# Reading a Nanobody Interface on TnpV, One Mutant at a Time

The target is TnpV, a transposon-encoded protein from the bacterium Selenomonas; the sequence used here may be only one domain of it. The binder is a nanobody, a single antibody domain that makes contact mostly through three loops, CDR1 to CDR3. Every structure and every outcome below was computed, with effects judged from modelled interfaces; nothing was measured in a laboratory.

Target sequence: MPTGTEHGYWRSICKKYMQEQRADDWRYLLKIGRTDTFLNVVDQKFYEKEYSVPMEEYGVTEELKAKDPMAWIQCYNQVRAQIKERCSRTWKIFAQAMLIYSKRQESKLS

Starting nanobody: QVQLQESGGGLVQAGGSLRLSCAASGSITSSTVMGWYRQAPGKQREFVAISLDGSTDYAGSVKGRFTISRDNAKNTVYLQMNSLEPEDTAVYYCNVFRDLDAYWGQGTQVTVSA

Backbone model:
């Protein structure tokens, strides 16, 4: 069956990473009450990045689905895995950029 | 889509300074995330400095010693490294993050001798 990333996936791995390897930054987000906002922005942006890919351009078409449903599922899963692997290389950089915005907003309010 | 070329690395004695440069191909604006990362032998690549929308941030270990700056007209980002320590020895990588994708240069070696 076709498999894909669920809502909350990027949130979960980001939370674990922050707690285990970026504890000072995580403690800061807790202090300013922005952990959920931070995690939800990361999750939404990377979910949208994954599911905005035009699958038809990678051969995952209605024509293939009708002709050979098993091949369609295999192609779909392969393309999803490639997209997910590409996203897994960049979400930490995005999180670092979002930290700069979190610190900037707190400074302005203080 | 974005090509990056670092320069300015080398060998320097502790307490010395180096200025790294990174020229980017393509159109760069103030909202383009640019940064520096580094990787010492046997360690994971780590964050050094980031520039976005006129704001900057630094890893705690380099704050006060390193300064990131950029010249958007030249599509170039710089890292001024002062008061260098042997622990700063690493390959330094320029980074551009745009449209949720990361672009990296090939890196420039910085070696700080005691």
């Amino acid at each position: 069956m076709p498999t894909g990333t669920e809502h909350g996936y990027w949130r979960s791995i980001c939370k674990k990473y922050m707690q285990e390897q970026r504890a000072d930054d995580w403690r800061y987000l807790l202090k300013i009450g922005r952990t959920d906002t931070f995690l939800n922005v990361v999750d939404q942006k990377f979910y949208e990045k994954e599911y905005s890919v035009p699958m038809e351009e990678y051969g995952v078409t209605e024509e293939l689905k009708a002709k050979d449903p098993m091949a369609w599922i295999q192609c779909y899963n392969q393309v999803r895995a490639q997209i997910k692997e590409r996203c897994s290389r960049t979400w930490k950089i995005f999180a670092q950029a979002m930290l700069i915005y979190s610190k900037r907003q707190e400074s302005k309010l203080s | 889509q974005v090509q990056l070329q670092e320069s300015g690395g080398g060998l320097v004695q502790a307490g010395g300074s180096l200025r790294l440069s990174c020229a980017a191909s393509g159109s760069i604006t103030s909202s383009t995330v640019m940064g520096w990362y580094r990787q010492a032998p046997g360690k994971q690549r780590e964050f050094v400095a980031i520039s976005l929308d006129g704001s900057t941030d630094y890893a705690g270990s380099v704050k006060g010693r390193f300064t990131i700056s950029r010249d958007n007209a030249k599509n170039t980002v710089y890292l001024q490294m002062n008061s260098l320590e042997p622990e700063d020895t690493a390959v330094y990588y320029c980074n551009v993050f745009r449209d949720l994708d990361a672009y990296w240069g090939q890196g420039t070696q910085v070696t700080v001798s005691a």

Numbering runs sequentially along each chain, so nanobody positions don't follow the usual antibody schemes.

The site lies mainly on the target's helices. Its middle is greasy, with I93, F94, A97, L99 and I100, and Y101 close by. Around this sit basic residues, K45, K49, K103, R22 and R104, plus one acid, D25. In the starting model, the binder's CDR2 covers the stretch from Q96 to R104, while CDR3 covers T90, I93, F94 and K49. Each mutant below is built from the running best and compared with it.

## 1. S55Y and F97R

In CDR2, binder S55 only grazes the target's I100 and R104. In CDR3, binder F97 lies against T90, I93 and F94. The mutant swaps in a tyrosine and an arginine.

For binding to the target, S55Y with F97R is predicted to be strongly detrimental, and the starting design remains the running best. The model doesn't settle on a trustworthy pose, so there are no new contacts to read. A likely factor is the charged arginine, which is a poor match for the greasy surface that F97 covers.

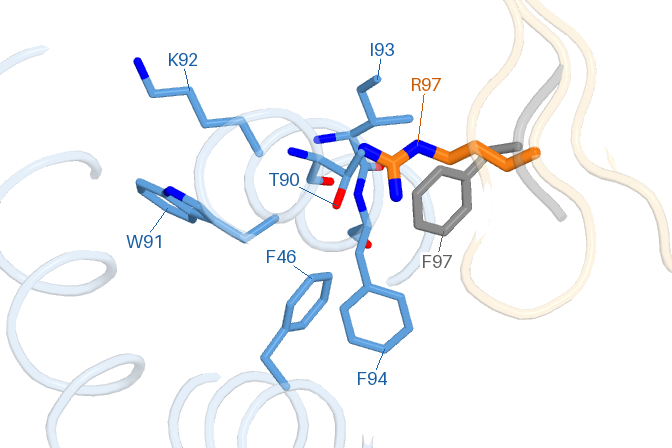
Close-up of F97R laid onto the earlier design's pose, near target residues T90, I93 and F94, with the old side chain in gray, the new one in orange and the target in blue. Each close-up shows one of several predicted models, with close polar atoms joined by dashes; the text goes by what most predictions agree on, which may be fewer bonds.

## 2. D53H and S55G

Both changes are in CDR2. Binder D53 hydrogen-bonds to the target's Y101, and its backbone makes another hydrogen bond to R104. S55 is the same light neighbor of I100 and R104 as before.

The binder with D53H and S55G should bind the target less avidly than the running best, according to the prediction, so it is set aside. Again the pose is too uncertain to interpret. Losing an acid next to basic R104 may be part of the cost, though the two changes can't be separated here.

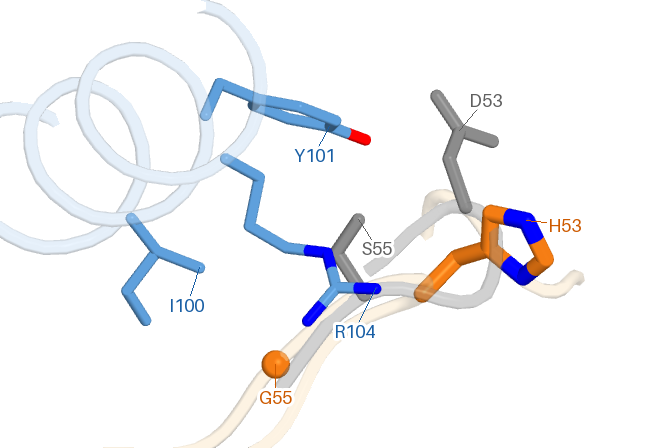
Close-up of D53H and S55G beside target residues I100, Y101 and R104.

## 3. S55T and D57S

S55 keeps its light touch on I100 and R104. Binder D57, further along CDR2, forms a salt bridge with the target's K103.

Note: S55T with D57S is expected to weaken the complex with the target considerably. The running best is unchanged. No reliable pose emerges, but serine is small and uncharged, so it probably can't replace the salt bridge or offer much surface in exchange.

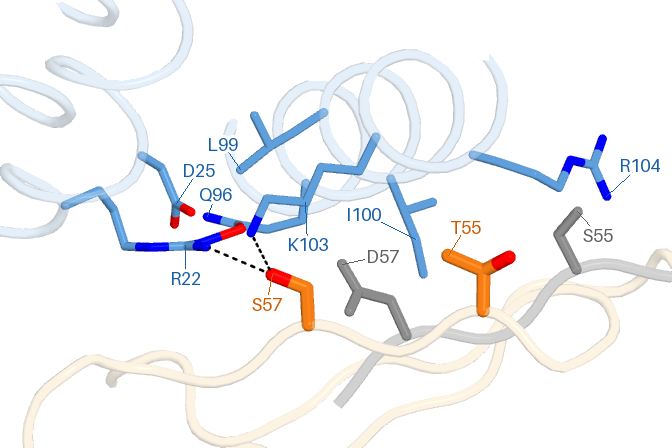
Close-up of S55T and D57S, with target residues L99, I100, K103 and R104 among those drawn.

## 4. D53M and D101Q

This mutant removes two acids. D53 bonds to Y101 and R104 as described above, and binder D101, in CDR3, makes a salt bridge with the target's K49.

For binding to the target, D53M with D101Q is predicted to be highly detrimental, and the running best stays put. The contacts can't be read with any confidence. The simplest inference is electrostatic: this part of the target is rich in positive charge, and the mutant gives up two negative ones.

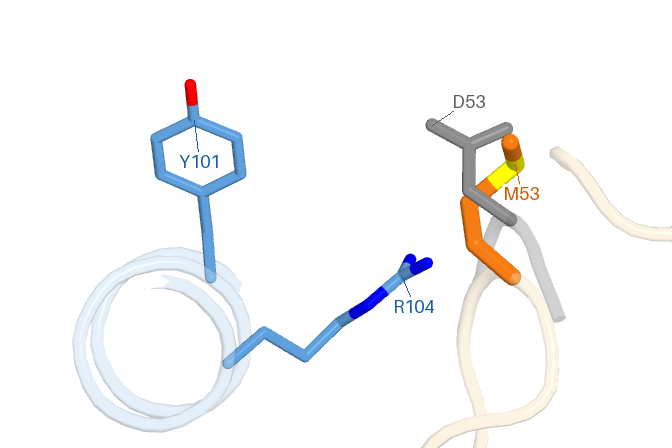
Close-up of D53M beside target residues Y101 and R104.

## 5. F97Y and A102I

F97 rests on T90, I93 and F94. Its CDR3 neighbor A102 lightly meets T90 and I93. One change adds a hydroxyl to the ring, and the other puts a bulkier side chain in place of a small one.

The binder with F97Y and A102I should bind the target far less avidly than the running best, by prediction, and is dropped. The pose is unresolved. Perhaps this snug, greasy patch has little room for extra bulk or polarity, but the model can't say which change matters more.

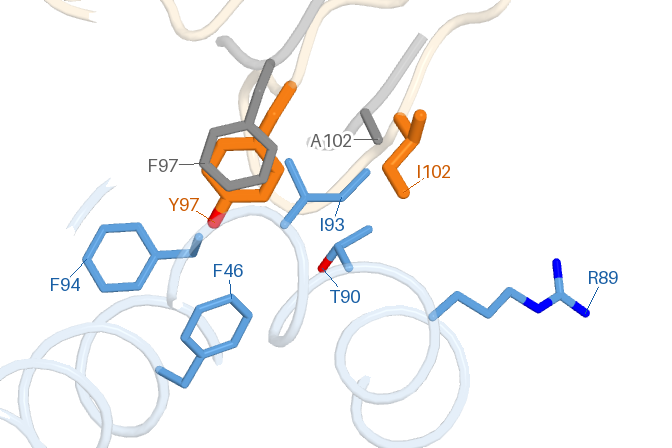
Close-up of F97Y and A102I near target residues T90, I93 and F94.

## 6. V33I and D101E

Binder V33, in CDR1, has only a slight contact with the target's A97. D101 holds its salt bridge with K49. Both changes keep the chemistry and lengthen the side chain.

Note: V33I with D101E is expected to strengthen the complex with the target, so this mutant becomes the running best. I33 now sits firmly against A97, and E101 keeps the salt bridge with K49. The added greasy contact at I33 is a plausible contributor, but the share owed to each change is unknown.

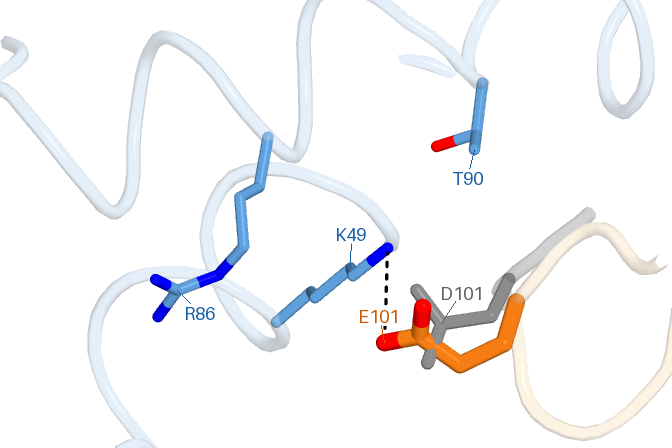
Close-up of D101E near target residues K49, R86 and T90.

## 7. D57L and F97L

Binder D57 still pairs with K103, and F97 still covers T90, I93 and F94. Leucine goes in at both positions.

For binding to the target, D57L with F97L is predicted to be detrimental, and the running best holds. The contacts look respectable: L57 lies against Q96, L99 and I100, and L97 meets the same three residues that F97 did. E101 and A102 also gain contacts, with K49 and T90. One possible reason is that leucine lacks the aromatic ring that F97 offers to F94.

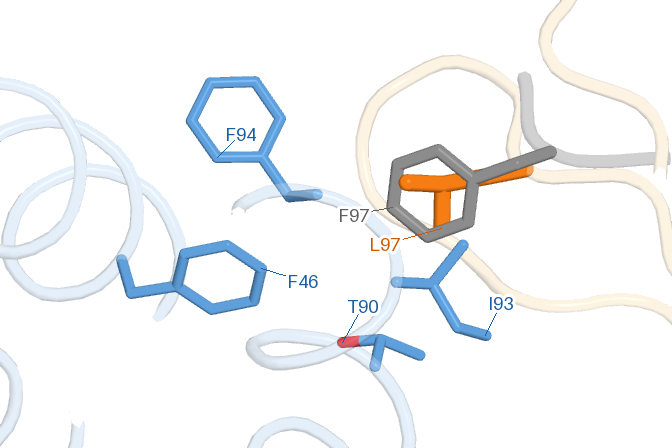
Close-up of F97L beside target residues F46, T90, I93 and F94.

## 8. D57S and F97L

The same two positions change again, from the same running best, this time with serine at 57.

The binder with D57S and F97L should bind the target less avidly than the running best, the model predicts, and it isn't carried forward. S57 touches only I100 and has lost the salt bridge with K103. L97 again reaches T90, I93 and F94, the L100 backbone gains a hydrogen bond to T90, and A102 also meets T90. F97L is common to this mutant and the previous one, which makes it a suspect, not a proven cause.

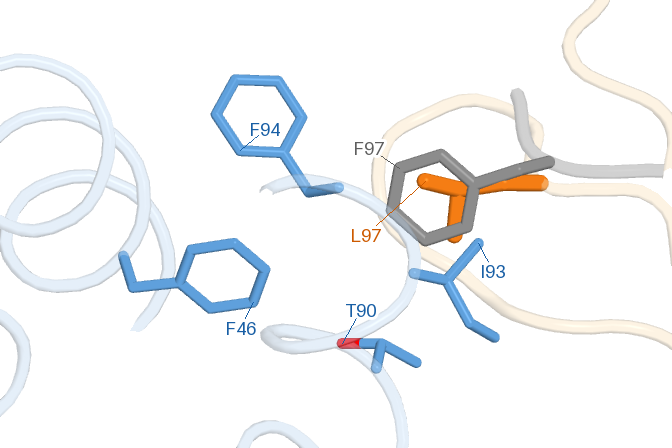
Close-up of F97L, paired here with D57S, beside target residues T90, I93 and F94.

## 9. D57L and A59G

D57 has its salt bridge with K103. Binder A59, two positions along in CDR2, has no lasting contact with the target.

Note: D57L with A59G is expected to strengthen the complex with the target, and this mutant is the new running best. L57 spreads over R22, Q96, L99 and I100, G59 comes lightly against R22, and the Y58 backbone gains a hydrogen bond to R22. I50 loses its contact with Q96. The likely gain is greasy contact worth more than the lost salt bridge, perhaps helped by the smaller glycine nearby.

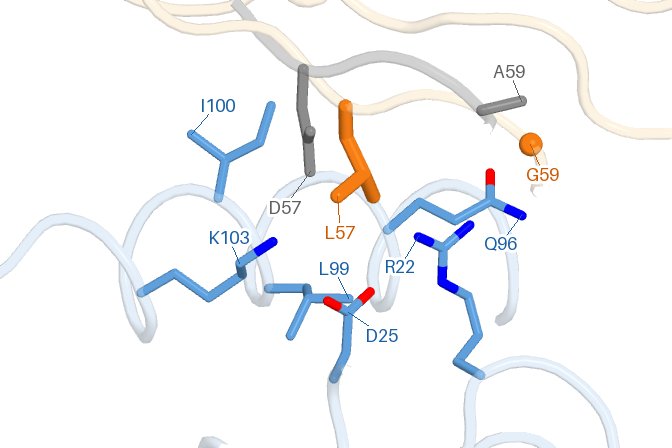
Close-up of D57L and A59G near target residues R22, Q96, L99, I100 and K103.

## 10. T56S and N95G

Binder T56 (CDR2) brushes the target's I100, and N95 (CDR3) brushes I93. Both are minor contacts.

For binding to the target, T56S with N95G is predicted to be strongly detrimental, and the running best stays. S56 still brushes I100, while G95 no longer meets the target. I50 regains Q96, and the L100 backbone gains a bond to T90. These contacts don't explain so large a drop. Glycine may make CDR3 too flexible, but that is a guess.

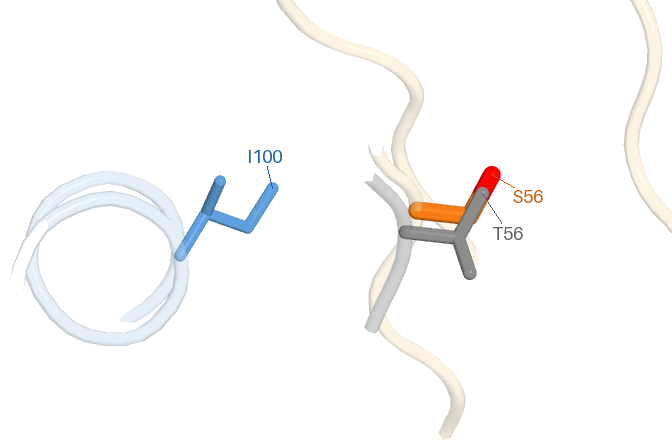
Close-up of T56S beside target residue I100.

## 11. S55D and L57R

In the running best, binder S55 now hydrogen-bonds to the target's R104 and lies against it. L57 covers R22, Q96, L99 and I100. The mutant puts an acid at 55 and a base at 57.

The binder with S55D and L57R should bind the target far less avidly than the running best, by prediction, so it is rejected. Some new contacts look attractive: D55 forms a salt bridge with R104 and meets I100, while R57 pairs with D25, hydrogen-bonds to Q96 and still touches L99 and I100. I50 also regains Q96. However, Y37 loses its hydrogen bond to Q96, and L52 loses A97. R57 also sits near R22, and that repulsion may be part of the problem.

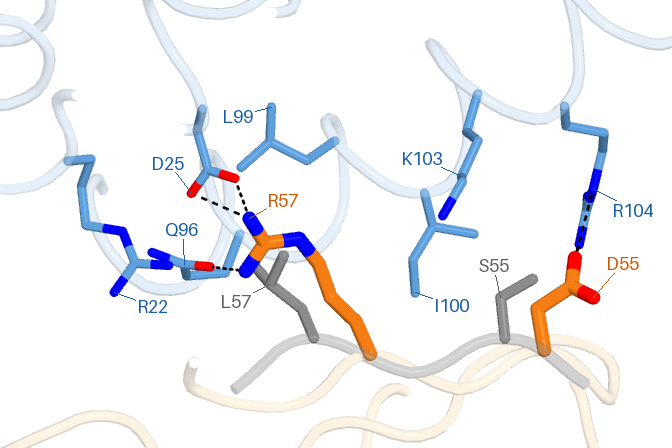
Close-up of S55D and L57R near target residues R22, D25, Q96, I100 and R104.

## 12. L52V and G59A

Binder L52, in CDR2, rests on the target's A97 and Y101. G59 lightly meets R22.

Note: L52V with G59A is expected to weaken the complex with the target, and the running best remains. V52 touches I100 and Y101 instead of A97 and Y101, and A59 loses its touch on R22. These are small shifts, and they don't show which change is responsible.

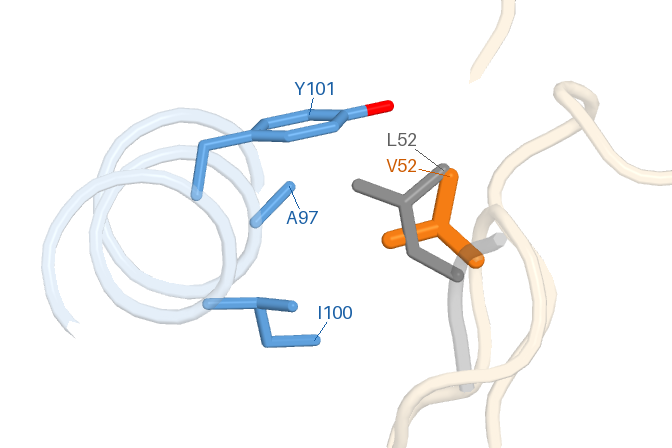
Close-up of L52V beside target residues A97, I100 and Y101.

## 13. L52M and L57M

Both CDR2 leucines become methionine. L52 contacts A97 and Y101, and L57 contacts R22, Q96, L99 and I100.

For binding to the target, L52M with L57M is predicted to be severely detrimental, and the running best is kept. No dependable pose is available. Methionine is greasy too, so polarity is an unlikely culprit; its greater flexibility may be.

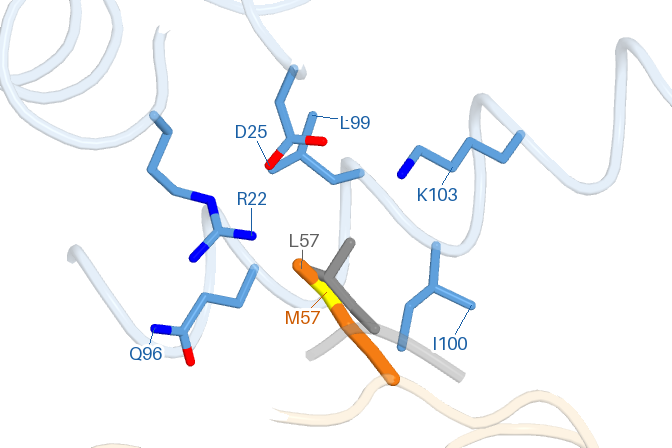
Close-up of L57M near target residues R22, Q96, L99 and I100.

## 14. L57D and E101D

This mutant restores the starting residues at two positions. L57 has its broad greasy contact, and E101 has its salt bridge with K49.

The binder with L57D and E101D should bind the target less avidly than the running best, the prediction says, and goes no further. D57 recovers the salt bridge with K103 but lies near the acidic D25. D101 misses K49 and only grazes R86 and T90. The Y58 backbone loses R22, though I50 regains Q96. Trading greasy surface and one salt bridge for another salt bridge is probably a poor exchange.

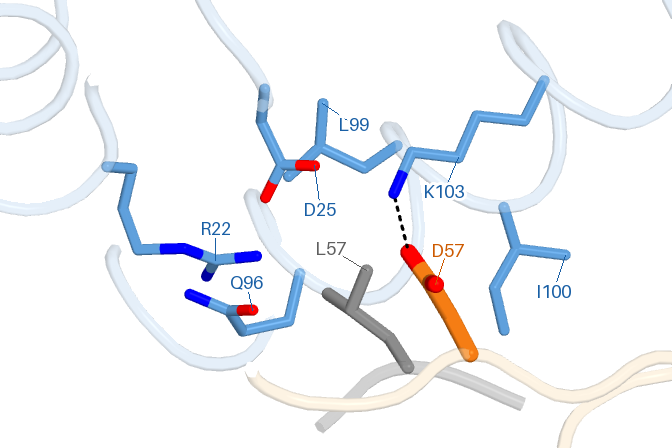
Close-up of L57D near target residues R22, D25, Q96 and K103.

## 15. I50R and S55W

Binder I50, in CDR2, sits on the target's A97 and I100. S55 bonds to R104 and lies against it.

Note: I50R with S55W is expected to weaken the complex with the target greatly, so the running best stands. The pose can't be trusted. A charged arginine is an unlikely fit for the greasy ground under I50, and tryptophan is far larger than the serine it replaces.

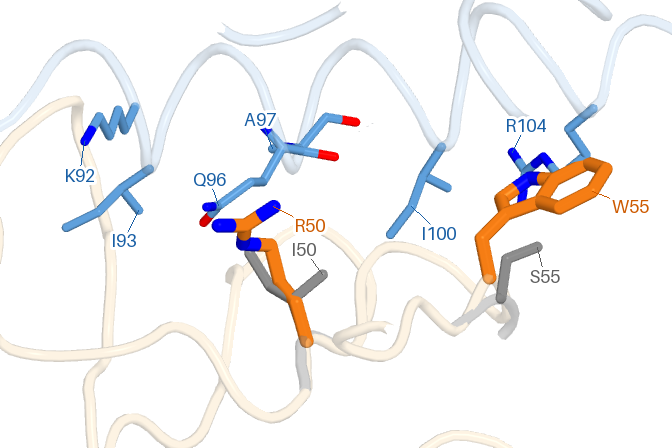
Close-up of I50R and S55W laid onto the earlier design's pose, near target residues Q96, A97, I100 and R104.

## 16. L52V and S55G

L52V returns with a different partner. L52 meets A97 and Y101, and S55 has its hydrogen bond to R104.

For binding to the target, L52V with S55G is predicted to be beneficial, and this mutant becomes the running best. V52 rests on I100 and Y101, as it did alongside G59A. G55 gives up the hydrogen bond and only skims I100 and R104, while I50 regains Q96. The smaller side chains may let CDR2 settle more closely. Valine at 52 is evidently tolerable, which shifts suspicion for the earlier L52V mutant toward G59A.

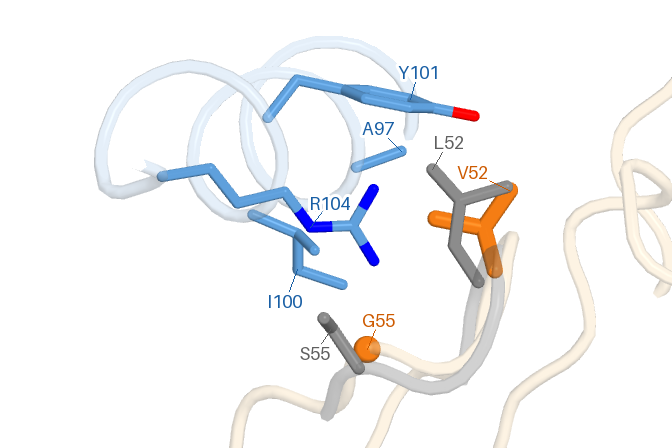
Close-up of L52V and S55G near target residues A97, I100, Y101 and R104.

## 17. G54E and E101Q

Binder G54, in CDR2, lightly touches the target's R104. E101 holds K49 through its salt bridge.

The binder with G54E and E101Q should bind the target much less avidly than the running best, by prediction, and is discarded. E54 gets no more from R104 than glycine did, and Q101 makes no lasting contact. Glutamine is close to glutamate in size but uncharged, so the lost salt bridge is the likeliest reason.

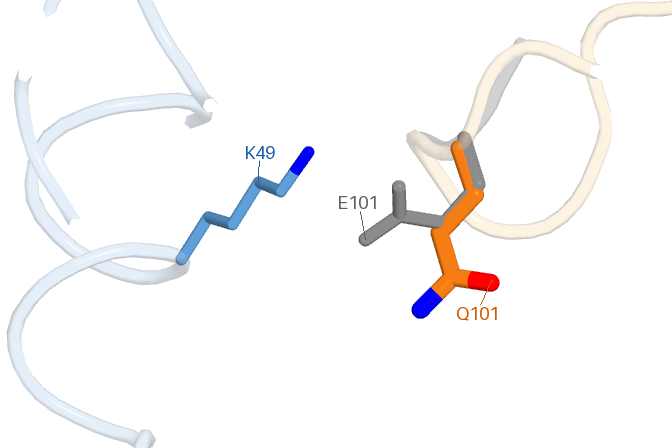
Close-up of E101Q beside target residue K49.

## 18. G59Q and L100A

G59 lies lightly against R22. Binder L100, in CDR3, covers K49 and F94, and its backbone hydrogen-bonds to K49.

Note: G59Q with L100A is expected to weaken the complex with the target substantially, leaving the running best in place. Q59 loses R22. A100 still touches K49 but loses both F94 and the backbone hydrogen bond. Alanine is probably too short to cover the greasy surface that leucine did.

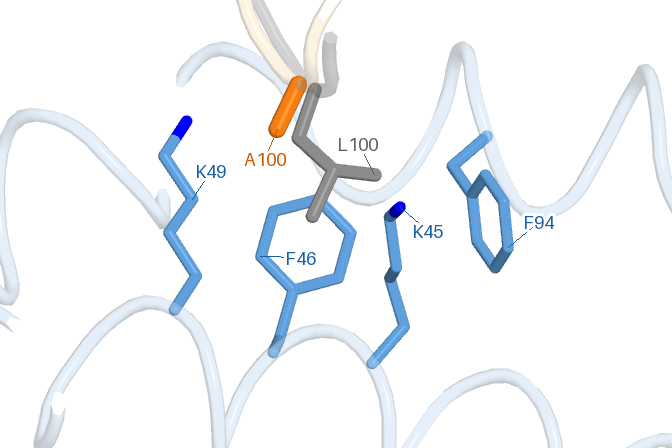
Close-up of L100A near target residues F46, K49 and F94.

## The final design

The overall best is the mutant with L52V and S55G, which also carries V33I, D57L, A59G and D101E from earlier rounds. It is predicted to bind far better than the starting nanobody, and its modelled interface is confident.

Final nanobody: QVQLQESGGGLVQAGGSLRLSCAASGSITSSTIMGWYRQAPGKQREFVAISVDGGTLYGGSVKGRFTISRDNAKNTVYLQMNSLEPEDTAVYYCNVFRDLEAYWGQGTQVTVSA

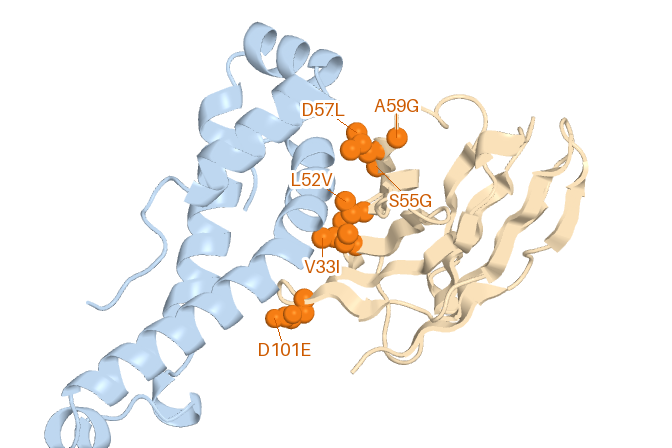
The whole final complex, with the target in pale blue, the binder in pale orange and the side chains that differ from the start shown as orange spheres.

## What this target wants from a binder

The predictions favor greasy side chains over the target's greasy center. In CDR3, that means phenylalanine at 97 and leucine at 100. Arginine, tyrosine and leucine at 97 all appeared in losing mutants, though always with a second change. In CDR2, isoleucine at 50 and leucine at 57 fill the same role. Leucine at 57 lost alongside F97L but won alongside A59G, while serine, arginine, methionine and a return to aspartate all sat in losing mutants. Isoleucine at 33 adds a contact with A97, and valine at 52 suits I100 and Y101.

The basic rim calls for well-placed acids. Position 101 needs a negative charge facing K49, with glutamate favored; both mutants with glutamine there fell far behind. Aspartate at 53 serves Y101 and R104, and neither histidine nor methionine was in a winning mutant.

Small residues matter as well. Glycine is favored at 55 and 59, and larger side chains at either position appeared only in losing mutants once the running best had glycine at 59. At 55, even a new salt bridge to R104 didn't rescue its mutant.

What to avoid, then, is charge over the greasy center, a base near R22, the loss of the acid facing K49, and bulk in the tight parts of CDR2. Since changes came in pairs, most of these lessons are strong hints, not isolated proofs, and all of them await experiment.